The target is a transcriptional repressor from Cyanophyceae.

Target sequence: MSALSPLTPHQATIFNLLKTLESEVSAQMIYAELRQQKHRLGLATVYRGLKHLQLQGAVQARLLSNGEAVYSLVSEEKLYVTCVKCGISVPLAYCPIDEQVLPQALSLRFKIFYHTLEFFGLCSPCLEQETVA

Starting minibinder sequence: SEEKRKKYRAVIKLMRIIRQLLQALARKEEKSSGEEAEIIEKIMAILAEVYRKLYKLKRALAQ

The two are predicted to dock like this:
């Protein structure tokens, strides 16, 4: 995956933080972690950097059911199952979708950076707590 | 563990509120200058640290 343009120092700082993190994180957590590391980037600068990294195909975003937007580096396996009651979101180990068919179903005017696949249901603890209404 | 689940949900709600506050303050910070912007930044720094601690608590409660 190649970038459309070189990263600015702020964008590189955000990218490198995401590279060291193991999970999806919100812009607010990125902001908080950077301040802990003595980087005084404003939150608005973090948002703008994330937007630019998204347009470069380097970062992906996902909106969680609780309204939180989370960010991570673009990777091959960003697939999730989410419990609609408690909000836990767990990754799938493998993608069940054959990506080879996507270009055939679309006009060829898209440059595709990534996809996400998300299932919604009830986790076992929440399902066990559902009583007959 | 029911108490743990109730605490987890409360932490999620607090984190959502702080996210919303930080977003609103970031917009105000950009439209302000001088001492007003500095005060807003200090408030945001405090909220960011609270958010970071809540994130750690969330992870501990999820175990």
């Amino acid at each position: 995956m190649s970038a459309l343009s070189p990263l600015t120092p702020h964008q590189a700082t955000i990218f490198n933080l995401l590279k060291t993190l193991e999970s999806e994180v919100s812009a607010q957590m990125i902001y908080a972690e950077l301040r802990q590391q003595k980087h005084r980037l404003g939150l608005a600068t973090v948002y703008r950097g994330l937007k630019h990294l998204q347009l470069q195909g380097a970062v992906q975003a996902r909106l969680l059911s609780n309204g939180e937007a989370v960010y991570s580096l673009v990777s091959e396996e960003k697939l999730y199952v989410t419990c609609v009651k408690c909000g836990i979101s767990v990754p799938l180990a493998y993608c069940p979708i054959d990506e080879q068919v996507l270009p055939q179903a679309l006009s060829l005017r898209f440059k595709i950076f990534y996809h996400t696949l998300e299932f919604f249901g009830l986790c076992s603890p929440c399902l066990e707590q559902e009583t007959v209404a | 563990s029911e108490e743990k689940r109730k605490k987890y949900r409360a932490v999620i709600k607090l984190m959502r509120i702080i996210r919303q506050l930080l977003q609103a303050l970031a917009r105000k910070e950009e439209k302000s200058s001088g001492e007003e912007a500095e005060i807003i930044e200090k408030i945001m720094a405090i909220l960011a640290e609270v958010y970071r601690k809540l994130y750690k608590l969330k992870r501990a409660l999820a175990q």

All structures here, and the effect of every change on binding, are inferred from computer predictions rather than measured.

Can I order the binder with E41Q without worrying about losing binding?

No, predicted binding drops sharply. E41, on the binder's second helix, forms salt bridges with target R35 and R40. With glutamine there, the binder has no reliable placement on the target. Glutamine is about the same size but neutral, which suggests that this pair of arginines needs a negative charge. The starting design remains the current lead.

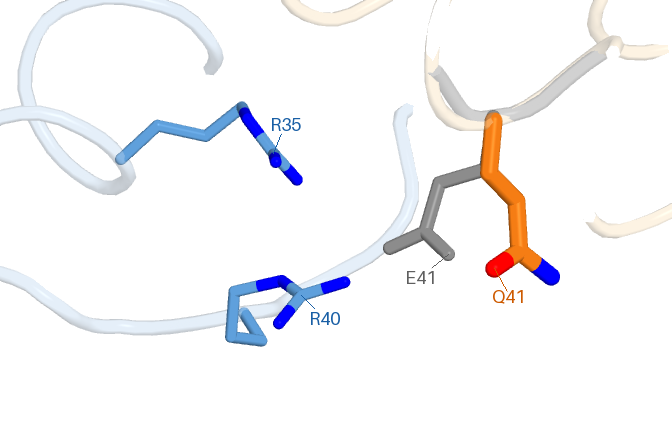
E41Q laid onto the earlier design's pose, with the old side chain gray, the new one orange, and target R35 and R40 blue. Throughout, dashed lines are the polar contacts of just the one model drawn; some don't hold up in repeat predictions, and the text doesn't count them.

I only have budget for variants that improve binding. Does K6R qualify?

It doesn't; predicted binding is flat. Neither lysine nor arginine at this first-helix position makes a lasting contact with the target, so exchanging one positive side chain for another probably goes unnoticed. The change is not kept.

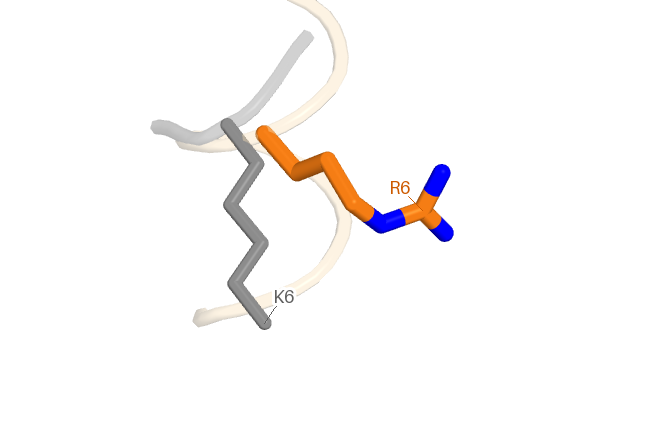
K6R, with no target residue close enough to be drawn.

Suppose I introduce E30L. What happens to binding?

Binding is predicted to decrease, so E30 stays. This first-helix glutamate rests against target A44 and forms a salt bridge with target R48. Leucine cannot pair with that charge, a likely reason for the decline, although the variant's pose is too uncertain to assign new contacts.

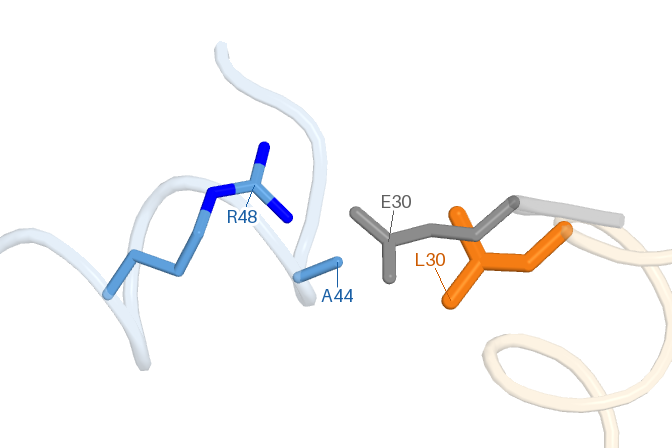
E30L, shown with target A44 and R48.

Does the L22W variant still hold onto the target as well as before?

No, it is expected to hold on far less well, and it is discarded. L22, on the binder's first helix, sits against target Q28. With tryptophan, no dependable binding arrangement emerges, perhaps because the large double ring cannot fit where leucine does.

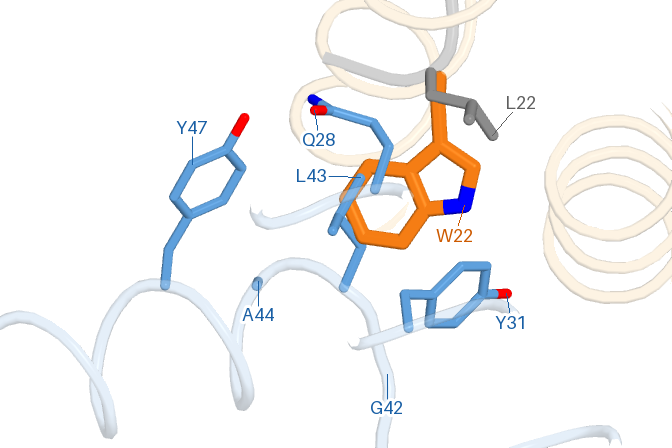
L22W laid onto the earlier design's pose, among target Q28, Y31, L43, A44 and Y47.

Can you tell me whether binding gets worse or better with E49D?

Most likely neither, according to the prediction. E49, on the binder's second helix, only grazes target Q36, and the shorter aspartate makes no consistent contact. Binder A45 also loses its contact with target R35. Neither contact seems to matter much, and the current lead is unchanged.

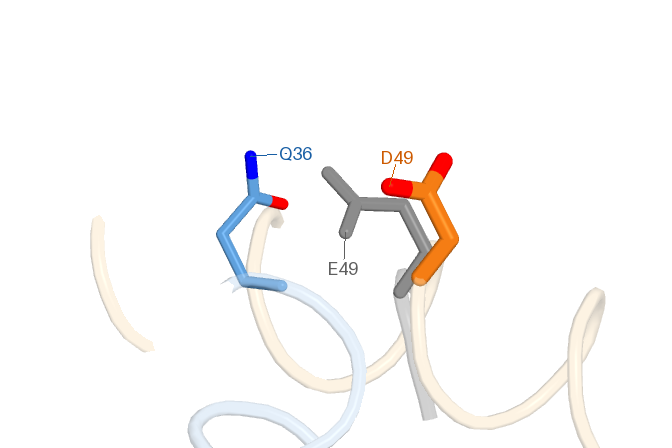
E49D, shown with target Q36.

Can I order K58R without worrying about losing binding?

Yes, binding is predicted to improve. The lysine, near the end of the binder's second helix, has no stable partner on the target, whereas arginine forms a salt bridge with target E68. Its longer reach and broader charged tip probably make the pairing possible. This variant becomes the current lead.

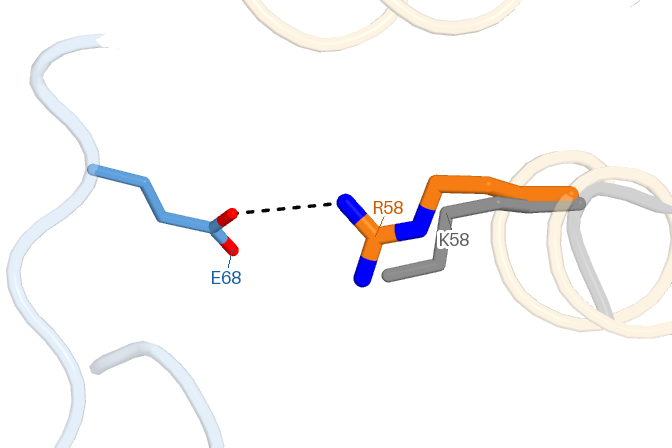
K58R, shown with target E68.

If I can only pay for variants that improve binding, does Q23E qualify?

It qualifies; predicted binding goes up. Q23, on the binder's first helix, lies against target Y47 and hydrogen-bonds to it. Glutamate keeps both interactions and adds a hydrogen bond to target Q28, plausibly because its two oxygens can accept bonds from both neighbours. Q23E joins K58R in the current lead.

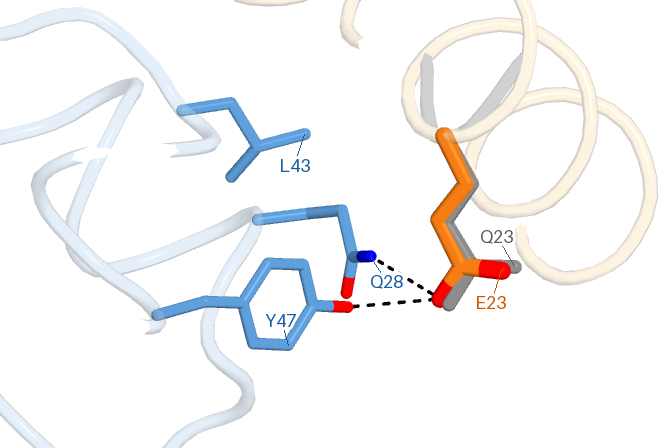
Q23E, with the old binder laid onto the new pose beside target Q28, L43 and Y47.

What happens to binding if I now introduce E23I?

Predicted binding decreases steeply. Isoleucine still leans on target Y47, but its hydrocarbon side chain loses the hydrogen bonds to target Q28 and Y47. Touching the ring is apparently not enough without those polar links, so the current lead keeps E23.

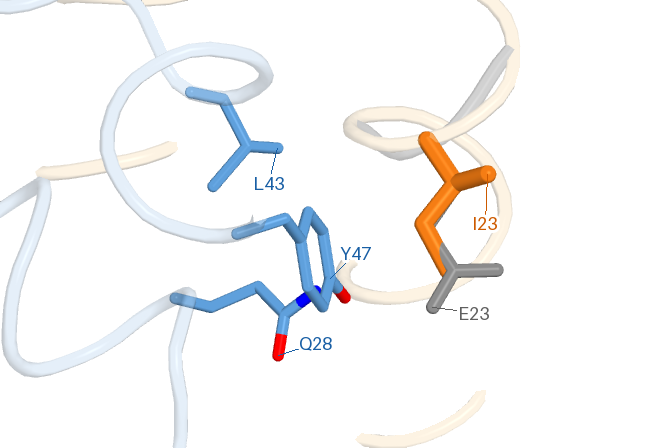
E23I, shown with target Q28, L43 and Y47.

Does the E41D variant hold onto the target as well as the current lead?

Yes, about as well in the prediction. Aspartate is one carbon shorter than glutamate, yet keeps the salt bridges to target R35 and R40. Taken with E41Q, this suggests that charge matters more than length here. With no gain, the change is not adopted.

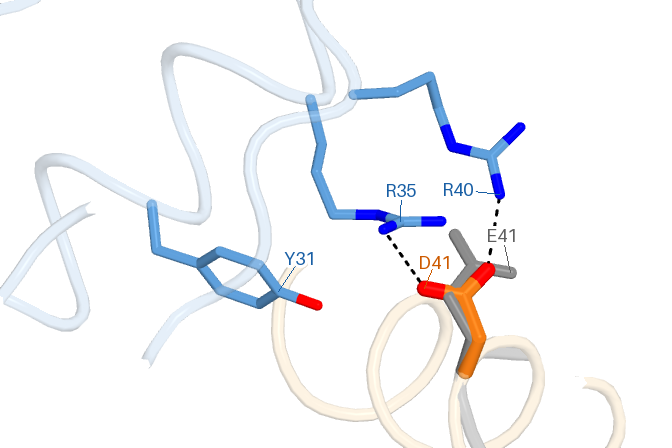
E41D, shown with target Y31, R35 and R40.

Does binding get worse or better with R52Q?

Probably neither; computed binding is about the same. R52, on the binder's second helix, contacts target M29, A32 and Q36, with a salt bridge to E33 and a hydrogen bond to Q36. Glutamine still contacts target M29 and A32 and hydrogen-bonds to both E33 and Q36, which may compensate for the missing charge. Hydrogen bonds from binder E23 to target Q28 and binder Y51 to target S26 also disappear, without evident net cost. R52 stays.

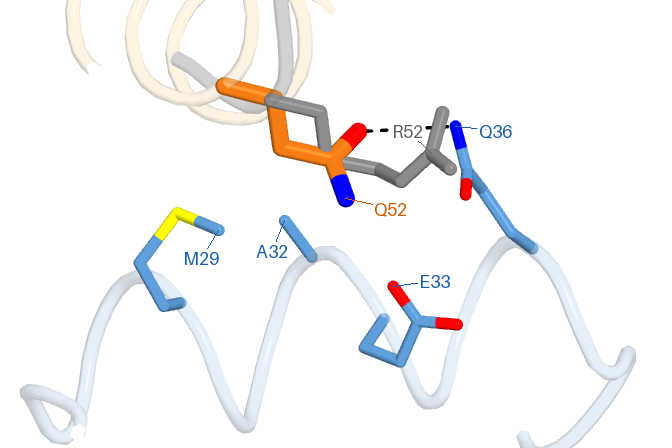
R52Q, shown with target M29, A32, E33 and Q36.

Can I order E30Y without worrying about losing binding?

No, a large drop is predicted. The binder's glutamate touches target A44 and pairs with target R48, while the bulky, neutral tyrosine finds no lasting contact. As with E30L, losing the salt bridge is a plausible cause, and E30 is retained.

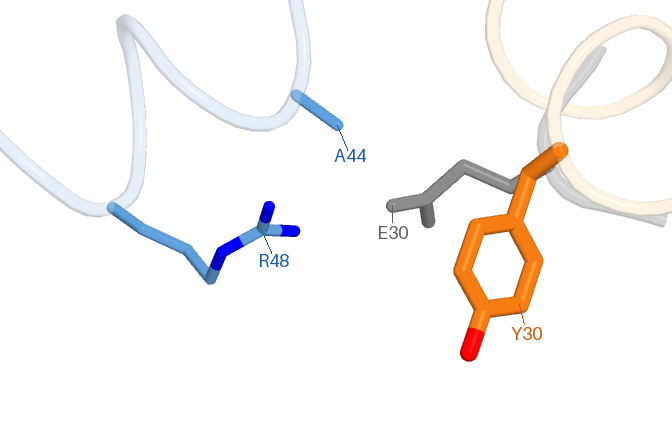
E30Y, shown with target A44 and R48.

My budget only covers variants that improve binding. Does Y55S qualify?

It doesn't; predicted binding goes far down. Y55, on the binder's second helix, lies against target M29, which the small serine hardly reaches. Aromatic rings pack well with methionine, and losing that surface probably explains the drop. The tyrosine stays.

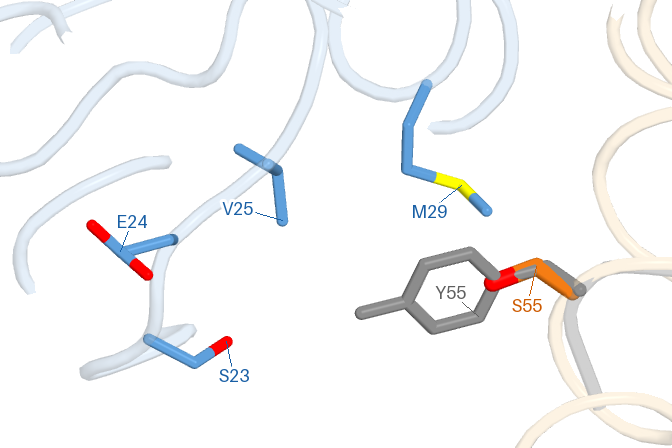
Y55S, shown with target S23, E24, V25 and M29.

Suppose I introduce E23D. What happens to binding?

Binding is predicted to increase, and this variant becomes the current lead. Like glutamate, aspartate hydrogen-bonds to target Q28 and Y47 and rests against Y47, so the contacts alone do not explain the gain. One possibility is that a shorter side chain gives up less freedom of movement to make the same bonds.

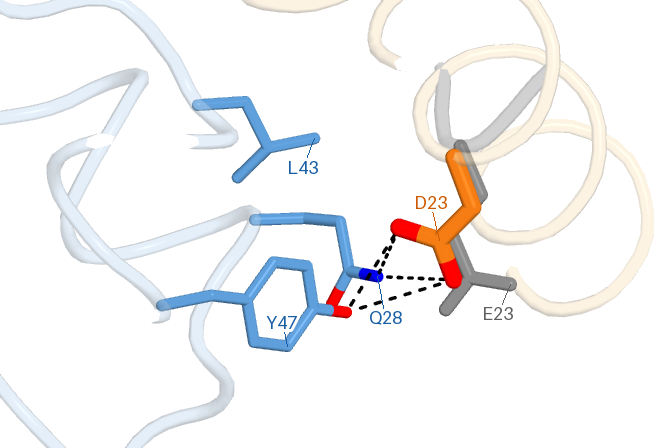
E23D, shown with target Q28, L43 and Y47.

Does the E41A variant still hold onto the target as well as before?

No, its modelled hold is far weaker, and it is set aside. Alanine cannot form the salt bridges to target R35 and R40, and the binder's placement becomes uncertain. This echoes E41Q and again points to a need for negative charge.

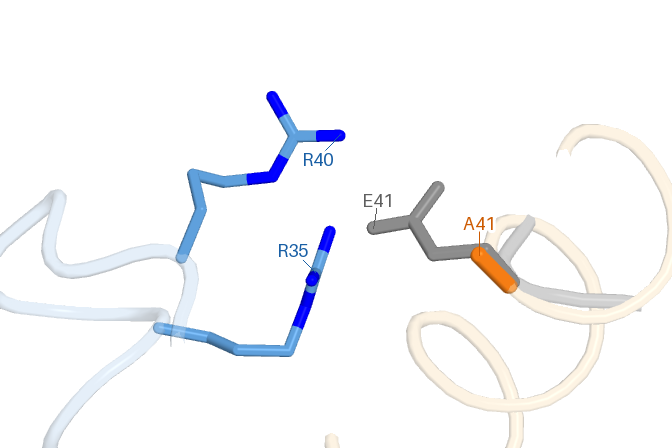
E41A laid onto the earlier design's pose, beside target R35 and R40.

Can you tell me whether binding gets worse or better with R5F?

Neither, as far as the prediction shows. R5, early in the binder's first helix, has no regular contact with the target, and phenylalanine only brushes target K85, C126 and Q129. Such glancing contact seems to add little, and the change is not carried forward.

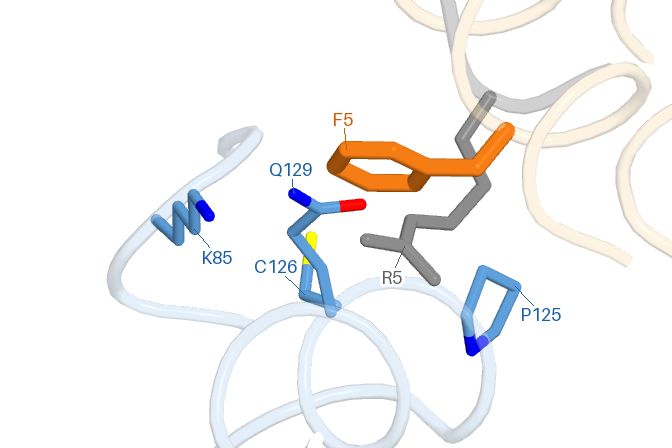
R5F, shown with target K85, P125, C126 and Q129.

Now that the current lead carries D23, can I order E41D without worrying about losing binding?

Yes, binding is expected to hold steady. Once again either acid bridges to target R35 and R40, so the tolerance for a shorter side chain appears to extend to this background. The current lead keeps E41.

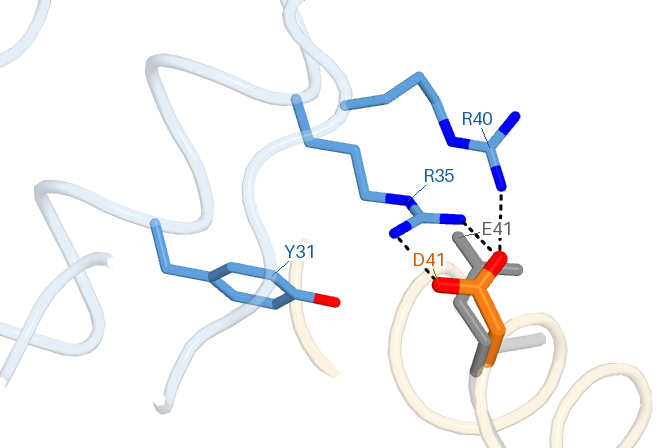
E41D, shown with target Y31, R35 and R40.

I can only afford variants that improve binding. Does R16K qualify?

It doesn't; computed binding is essentially level. R16, on the binder's first helix, just skims target N66, and lysine has no persistent contact. That light touch is apparently dispensable, but removing it gains nothing, so R16 remains.

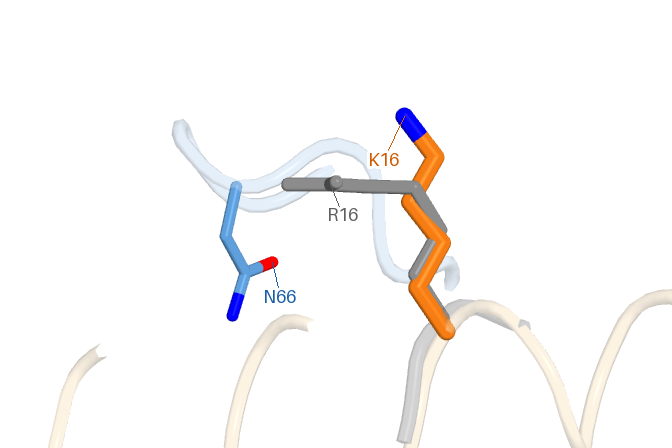
R16K, shown with target N66.

What happens to binding if I introduce A26S?

Predicted binding stays put. A26, on the binder's first helix, nestles against target L43. Serine keeps that contact and adds a hydrogen bond to the backbone of target A44, while binder R19 gains a salt bridge with target E68. The cost of taking polar groups out of water may offset these additions. The change is not kept.

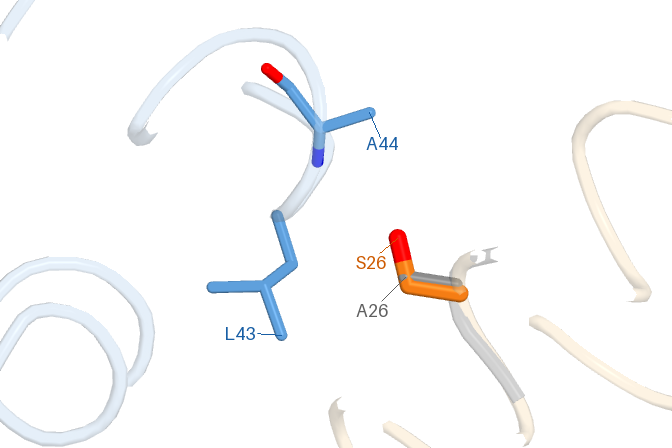
A26S, shown with target L43 and A44.

The best design overall carries K58R and Q23D, the latter reached by way of Q23E. It is predicted to bind far better than the starting design, with a confidently modelled interface.

Final sequence: SEEKRKKYRAVIKLMRIIRQLLDALARKEEKSSGEEAEIIEKIMAILAEVYRKLYKLRRALAQ

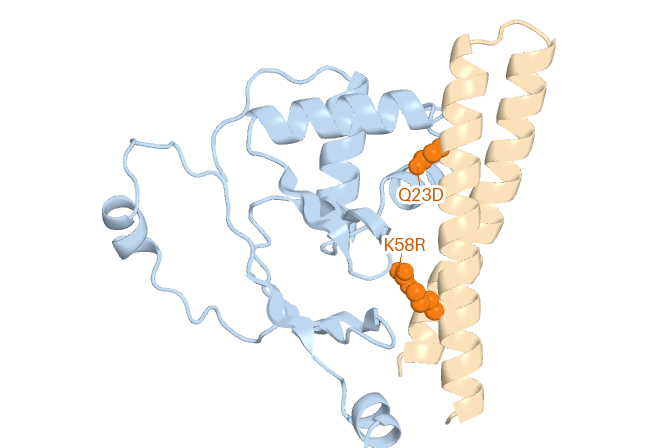
The final complex, with the target pale blue, the binder pale orange, and the side chains changed by Q23D and K58R as orange spheres.

The predictions favor a binder that meets this target's charges with opposite ones: glutamate or aspartate at position 41 for target R35 and R40, glutamate at 30 for target R48, and arginine at 58 for target E68. At binder position 23 they favor an acid that hydrogen-bonds to target Q28 and Y47, with aspartate the best of those tried. Position 52 is more forgiving, accepting arginine or glutamine opposite target E33.

They also favor keeping binder L22 against target Q28 and the ring of binder Y55 against target M29, while either alanine or serine fits at binder position 26. Binder R19, M44, A48 and Y51 complete the modelled interface, though no variant tests them.

The changes to avoid, by these predictions, are neutral replacements for the acids at binder positions 30 and 41, a nonpolar side chain at 23, a much bulkier one at 22 and a small one at 55. The changes tried at the peripheral positions 5, 6, 16 and 49 leave expected binding about where it is.